# Antibody variants against a bacterial DUF4168 protein

The starting design is an antibody Fv modelled against a largely helical site on a bacterial DUF4168 domain-containing protein.

Target: MKTLLISIFCSVIFISNGFSQAAEEKQRLKYEAEMEQKKKEYINDFVTTLKVDDFQKEIIKQQMESYFEEFKKINMLGLQEFERKTYVQNLDDSHFSDLKAMITEDQMSKIMNALKGKWDPKEEEKKKKRKKKNKS

Starting design: VH: QVQLVQSGAEVKKPGSSVKVSCKASGGSFSNYAYHWVRQAPGQGLEWMGEIDTTIGETDYNQRFKGRVTITADESTSTAYMELSSLRSEDTAVYYCARTGLILFLPAMDIWGQGTLVTVSS VL: DIVMTQTPLSLSVTPGQPASISCRSSQSPNDSYGFAFFHWYLQKPGQSPQLLIYEVSNRFSGVPDRFSGSGSGTDFTLKISRVEAEDVGVYYCMQISRKSATFGQGTKLEIK

The predicted pose of the binder on its target:
Amino acid sequence: MKTLLISIFCSVIFISNGFSQAAEEKQRLKYEAEMEQKKKEYINDFVTTLKVDDFQKEIIKQQMESYFEEFKKINMLGLQEFERKTYVQNLDDSHFSDLKAMITEDQMSKIMNALKGKWDPKEEEKKKKRKKKNKS
Amino acid sequence: QVQLVQSGAEVKKPGSSVKVSCKASGGSFSNYAYHWVRQAPGQGLEWMGEIDTTIGETDYNQRFKGRVTITADESTSTAYMELSSLRSEDTAVYYCARTGLILFLPAMDIWGQGTLVTVSS
Amino acid sequence: DIVMTQTPLSLSVTPGQPASISCRSSQSPNDSYGFAFFHWYLQKPGQSPQLLIYEVSNRFSGVPDRFSGSGSGTDFTLKISRVEAEDVGVYYCMQISRKSATFGQGTKLEIK
């Protein structure tokens, strides 16, 4: 009876620790999913502002999403700063080469600004209102 | 081996200004944001503001009410923070720190060594 | 303004024992998409702060695997599975958004 109670107690403790670890993993996955969804919504909304056809919109969305994924992979490599700089430069030089042939330089510049986090529809609307006000 | 090397310690009188420099060496200066963070003796970290070197935009902590000006000089790979109308409570160690742009690793991965600014009569 | 609240503010731990530090953000950032990123820093005695955990749960290069981060929304936790003497210092959480960054008050970790 005493030995059985000790065995049951150890099993309960082990199960409880496993449930605690699973709950923490679930919270981590939820955070990552929410951040990825915010980035997707940001990209979708931004691309809608570009004057391109629906085929080009899908290509631009995919290129922007893949850029974030490639950058994330680079950050996960545990590189020294010199190596990381080289990987990022190689990414920047090559990733958008095909896209640059399909769109204007102005559109590519807008895409790069949006990737840097500098696009916000509230701020863009304020800028348009100020420009209309300042025209003579 | 990117390093942020800051200018040396300064002793200032109340009402004057101080300008601290932060030079990036051993790596790229562009395509990063440079932040200024201060720490009063025995106190925690307080964010002062940042400059995005890609487009030259700044953002400031409103607690400083326009007393802080952050600039960058691409040609010397140096960021600057100027704090005006100094008070004794501005005595602190001032750090610069670098982040990636906001949607790419926006964490302060490289910090300067800190600059002690002492404000006393 | 966003306030980052850390608990506890001081922690004394016997070597080899676990430690846990909590951080809570008072609100989400005010932009169209609510972009906010959450990090942990360690400031060892006499040193500049150093990045420990980025984006909630990712260990920075060279950080031992006894450090882990978790959380979502406004509630975040840093855990040390077995505290070592080299872990002494002040731990800061930070939230960074498109226009600002805010540090927690700091948690001083000491060895008993």

HC and LC mark the binder's heavy and light chains, numbered sequentially along each chain. The HC CDR3 loop rests against target Tyr42, Tyr67, Phe68 and Phe71, while HC CDR2 meets target Lys116 and Lys118. LC CDR1 lies along the target helix from Met35 to Asp45, and LC CDR3 reaches the target loop from Gly117 to Asp120.

All structures and outcomes here are computed predictions, unverified by experiment. Each variant is built on the running best, initially the starting design, and compared with it.

## 1. LC Phe35

Q: Should I prioritize LC phenylalanine 35 to aspartate when choosing binders to make?

A: No, predicted binding falls sharply. The ring lies against target Met35, Lys38, Lys39 and Tyr42, and the variant has no reliable pose. A short, charged side chain probably cannot cover that surface.

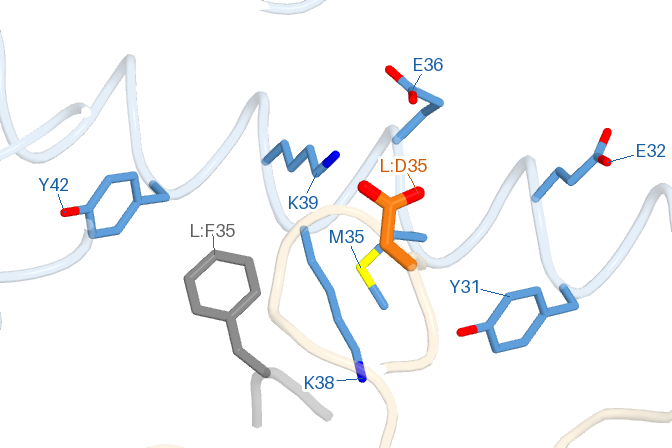
LC phenylalanine 35 (gray) to aspartate (orange), overlaid on the earlier pose, with target residues including Met35, Lys38, Lys39 and Tyr42 in blue. In every panel, a dashed line is a polar contact in that particular model; the discussion ignores those that don't recur across predictions.

## 2. HC Phe104 and LC Phe37

Q: Would HC phenylalanine 104 to valine, with LC phenylalanine 37 to lysine, strengthen the grip?

A: No, the modelled grip weakens greatly. HC Phe104 nestles among target Tyr67, Phe68, Phe71 and Leu115, and LC Phe37 touches target Met35. The variant cannot be placed confidently. Lost hydrophobic packing is plausible, but neither edit can be singled out.

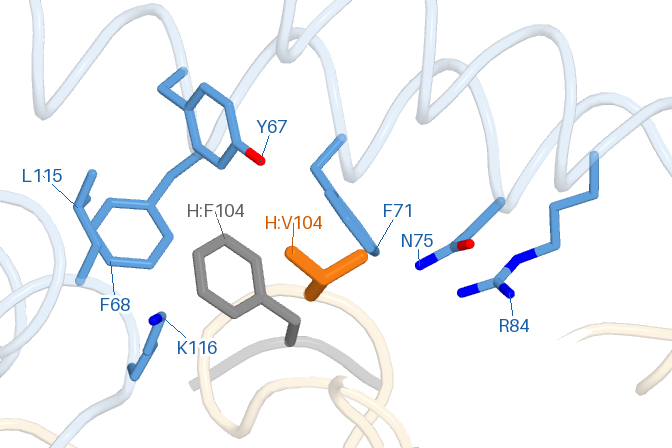
HC phenylalanine 104 to valine, overlaid on the earlier pose, with target Tyr67, Phe68, Phe71 and Leu115.

## 3. LC Gly34 and LC Arg98

Q: Is binding preserved with LC glycine 34 to valine and LC arginine 98 to tyrosine?

A: No, predicted binding is much reduced. The LC Gly34 backbone hydrogen-bonds to target Lys38. LC Arg98 bonds to the target backbone at Gly117 and Trp119 and pairs with Asp120. Valine may strain the loop, and tyrosine lacks the charge, but the new pose is uncertain and either edit could be responsible.

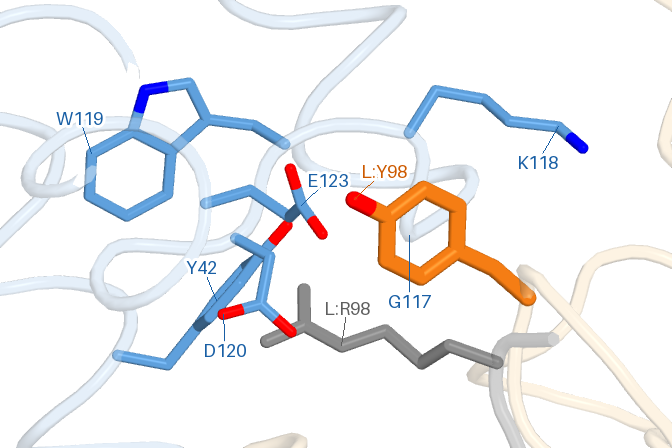
LC arginine 98 to tyrosine, with target Gly117, Trp119 and Asp120.

## 4. LC Asp31

Q: Should I prioritize LC aspartate 31 to arginine?

A: No, expected binding drops steeply. The aspartate sits near the like charge of target Asp120, so reversing it looks attractive, yet no dependable pose emerges. The original contact does not explain this, though target Lys122 is also nearby and might repel arginine.

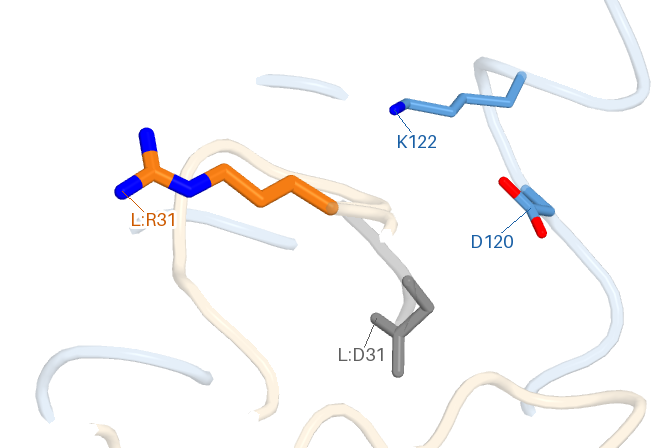
LC aspartate 31 to arginine, with target Asp120 and Lys122.

## 5. LC Tyr33

Q: Would LC tyrosine 33 to histidine strengthen the grip?

A: No, the predicted grip is far weaker. Tyrosine contacts target Glu41, Tyr42, Trp119 and Pro121 and hydrogen-bonds to Asp45. The variant's placement is unresolved, but a smaller, more polar ring probably cannot both fill this space and reach target Asp45.

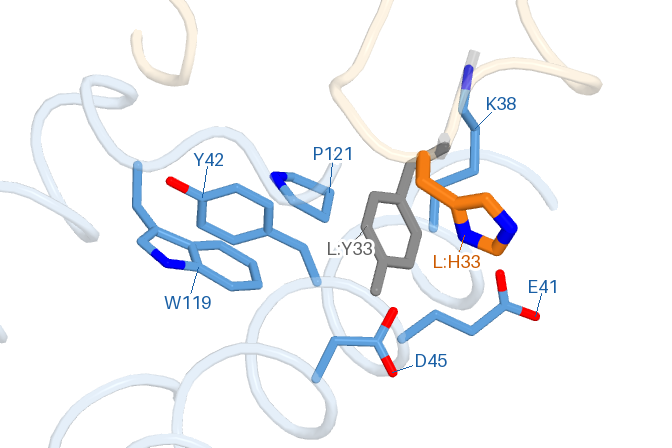
LC tyrosine 33 to histidine, with target Glu41, Tyr42, Asp45, Trp119 and Pro121.

## 6. LC Arg98

Q: Is binding preserved with LC arginine 98 to serine?

A: No, computed binding is reduced. The model settles on no clear pose. Serine is uncharged and presumably too short to replace arginine's bonds to the target loop. Like the earlier tyrosine, it cannot form a salt bridge with target Asp120.

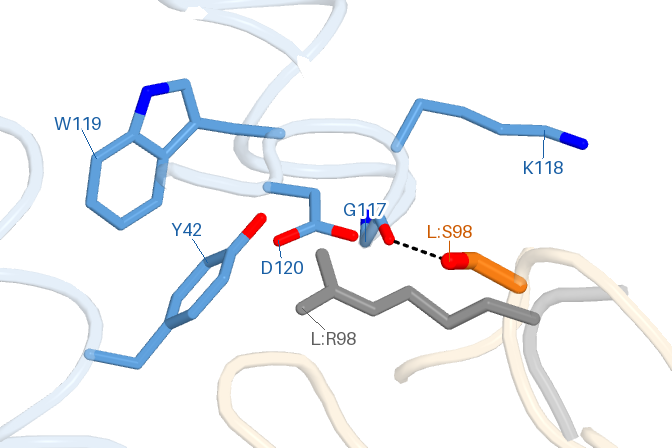
LC arginine 98 to serine, with target Gly117, Trp119 and Asp120.

## 7. LC Tyr33 and LC Val56

Q: Should I prioritize LC tyrosine 33 to tryptophan together with LC valine 56 to phenylalanine?

A: No, predicted binding falls a long way. Tryptophan lacks the hydroxyl suited to target Asp45, and phenylalanine adds bulk where valine already meets target Tyr31. Either could crowd the interface, but there is no trustworthy pose to check.

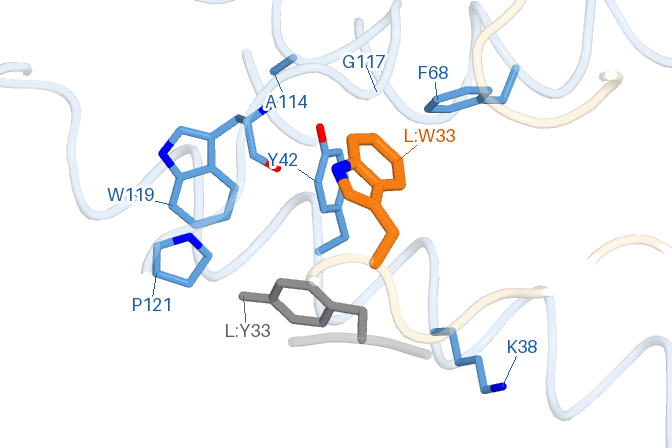
LC tyrosine 33 to tryptophan, overlaid on the earlier pose, with target Tyr42, Trp119 and Pro121.

## 8. HC Ser28

Q: Would HC serine 28 to tyrosine strengthen the grip?

A: No, the modelled grip weakens. This CDR1 serine rests against target Lys85. The variant's contacts are uncertain, although a large ring may fit poorly in serine's place.

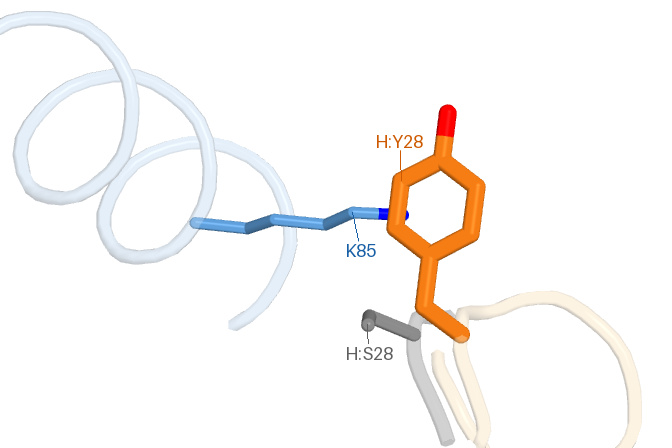
HC serine 28 to tyrosine, overlaid on the earlier pose, with target Lys85.

## 9. HC Leu105

Q: Is binding preserved with HC leucine 105 to asparagine?

A: Predicted binding is preserved and improved, and this becomes the running best. Leucine in CDR3 presses on target Asn75, whereas asparagine only grazes target Phe71, Asn75 and Arg84. An amide may suit this partly polar patch better, though no new hydrogen bond appears. Elsewhere, LC Arg98 loses its packing against target Asp120.

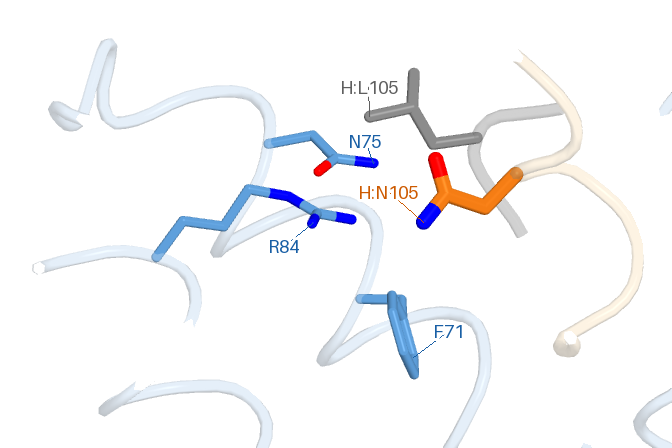
HC leucine 105 to asparagine, with target Phe71, Asn75 and Arg84.

## 10. LC Phe35

Q: With HC Asn105 carried forward, should I prioritize LC phenylalanine 35 to tryptophan?

A: No, expected binding falls sharply. Both rings contact target Lys38 and Tyr42, while LC Arg98 stops packing against target Gly117. These small changes hardly explain the drop. Taken with the aspartate variant, it suggests that both phenylalanine's size and its nonpolar character matter.

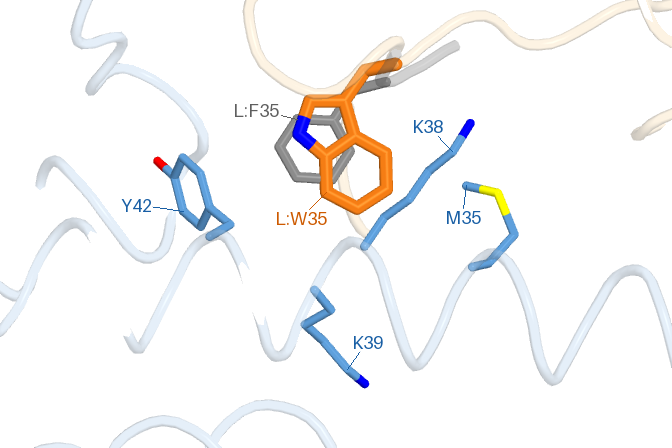
LC phenylalanine 35 to tryptophan, with target Met35, Lys38, Lys39 and Tyr42.

## 11. HC Pro106 and LC Gly34

Q: Would HC proline 106 to asparagine, with LC glycine 34 to glutamate, strengthen the grip?

A: No, the predicted grip weakens. Neither residue at HC 106, in CDR3, steadily contacts the target. Glutamate keeps the backbone bond to target Lys38, and both it and LC Asp31 gain salt bridges to target Lys122. LC Ser57 and LC Ser70 pick up target Arg28 and Gln27, respectively.

However, LC Ser32 loses a hydrogen bond to target Asp120 and its packing against Pro121, and LC Tyr33 loses target Glu41. These losses may outweigh the gains, though the two edits are not separated.

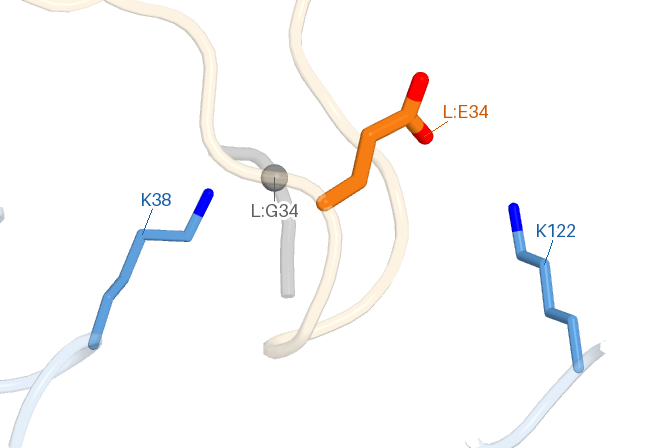
LC glycine 34 to glutamate, with target Lys38 and Lys122.

## 12. LC Gly34

Q: Is binding preserved with LC glycine 34 to aspartate?

A: No, computed binding is greatly reduced. Without a reliable pose, the fate of the bond to target Lys38 is unknown. The valine, glutamate and aspartate variants all fare worse, suggesting that this loop needs glycine's small size or backbone freedom, although only aspartate is tested alone.

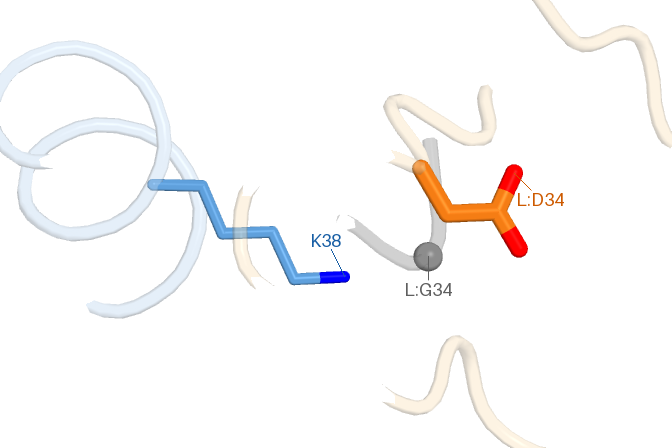
LC glycine 34 to aspartate, with target Lys38.

## 13. HC Asn31 and HC Pro106

Q: Should I prioritize HC asparagine 31 to aspartate together with HC proline 106 to asparagine?

A: Yes, predicted binding rises, and both edits join the running best. Neither the CDR1 nor the CDR3 position steadily touches the target, before or after. Elsewhere, HC Asn105 settles against target Phe71, and framework LC Lys79 gains a salt bridge to target Glu24. The effect appears indirect, perhaps through loop shape or overall charge, and neither edit can take sole credit.

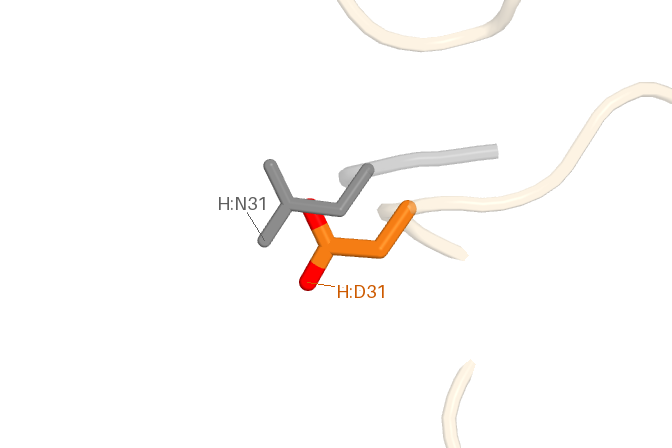
HC asparagine 31 to aspartate, with no target residue close enough to draw.

## 14. HC Leu103

Q: Would HC leucine 103 to tyrosine strengthen the grip?

A: No, the modelled grip is much weaker. This CDR3 leucine fits against target Tyr42, Phe68 and Gly117, and its backbone bonds to that of target Leu115. Tyrosine loses the Phe68 contact and the backbone bond, suggesting that its bulk displaces the loop.

HC Asp52 gains packing against target Lys118, but HC Glu57 loses its salt bridge there. HC Ile102 and LC Arg98 also lose packing against target Tyr67 and Gly117, respectively.

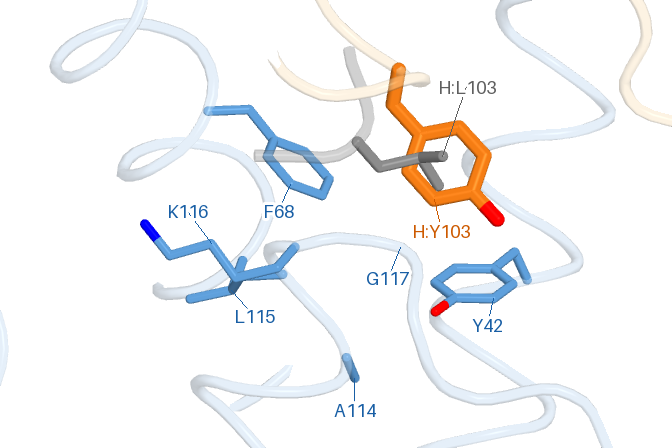
HC leucine 103 to tyrosine, with target Tyr42, Phe68, Leu115 and Gly117.

## 15. HC Thr54

Q: Is binding preserved with HC threonine 54 to aspartate?

A: It is predicted to be preserved and improved, so the edit joins the running best. Threonine only brushes target Lys116, whereas aspartate forms a salt bridge with it. HC Asp52 also gains packing against target Lys118. A more acidic CDR2 plausibly complements these lysines.

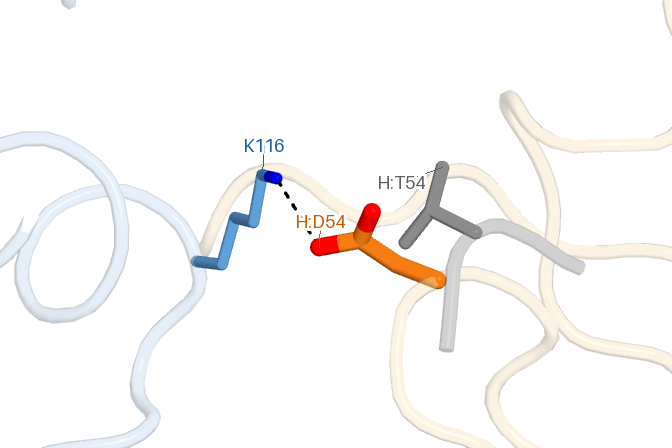
HC threonine 54 to aspartate, with target Lys116.

## 16. LC Arg98

Q: Should I prioritize LC arginine 98 to lysine?

A: No, expected binding falls. Lysine keeps the contacts with target Gly117 but loses the Trp119 backbone bond and the Asp120 salt bridge. HC Asp52 also loses packing against target Lys118. Charge alone seems insufficient, probably because arginine's branched tip can engage several partners at once.

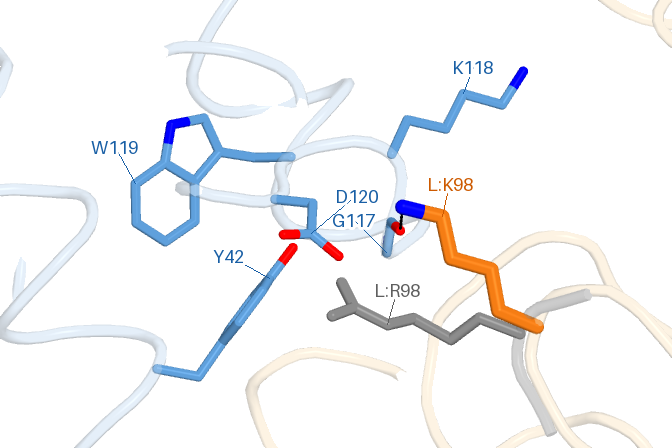
LC arginine 98 to lysine, with target Gly117, Trp119 and Asp120.

## The overall best design

Sequence of variant 15: VH: QVQLVQSGAEVKKPGSSVKVSCKASGGSFSDYAYHWVRQAPGQGLEWMGEIDTDIGETDYNQRFKGRVTITADESTSTAYMELSSLRSEDTAVYYCARTGLILFNNAMDIWGQGTLVTVSS VL: DIVMTQTPLSLSVTPGQPASISCRSSQSPNDSYGFAFFHWYLQKPGQSPQLLIYEVSNRFSGVPDRFSGSGSGTDFTLKISRVEAEDVGVYYCMQISRKSATFGQGTKLEIK

This design is predicted to bind far better than the start. It carries HC asparagine 31 to aspartate, HC threonine 54 to aspartate, HC leucine 105 to asparagine and HC proline 106 to asparagine. HC CDR3 also sits differently: HC Ile102 now occupies the patch formed by target Tyr67, Phe68, Phe71 and Leu115, while HC Phe104 meets target Met35, Lys39 and Phe68.

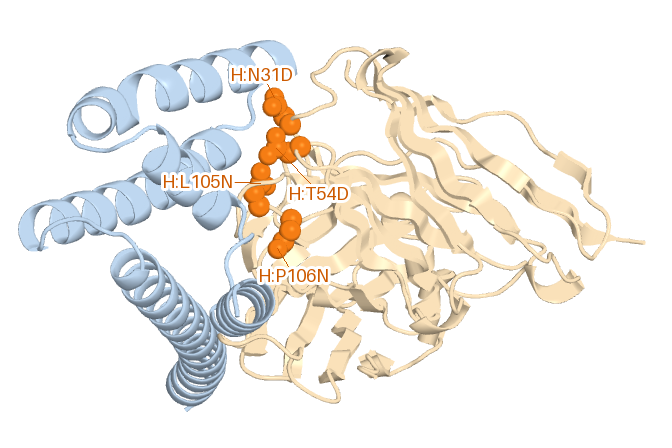
The whole final complex, with the target pale blue, the binder pale orange and side chains that differ from the start as orange spheres.

## What this target wants from a binder

The predictions favor a closely fitted hydrophobic center: HC Ile102, Leu103 and Phe104 around target Phe68, with LC Tyr33 and Phe35 around target Tyr42. At its edge, they prefer asparagine to leucine at HC 105. HC Asp31 and Asn106 are favored as a pair, without steady contacts of their own.

Around that center, they favor acidic side chains at HC 52, 54 and 57 facing target Lys116 and Lys118, arginine at LC 98 for the target loop ending at Asp120, and glycine at LC 34.

They disfavor extra bulk at HC 28, HC 103 or LC 35, replacing the interface rings with smaller or charged side chains, and reversing the charge at LC 31. A new salt bridge looks most useful when the neighboring contacts stay intact.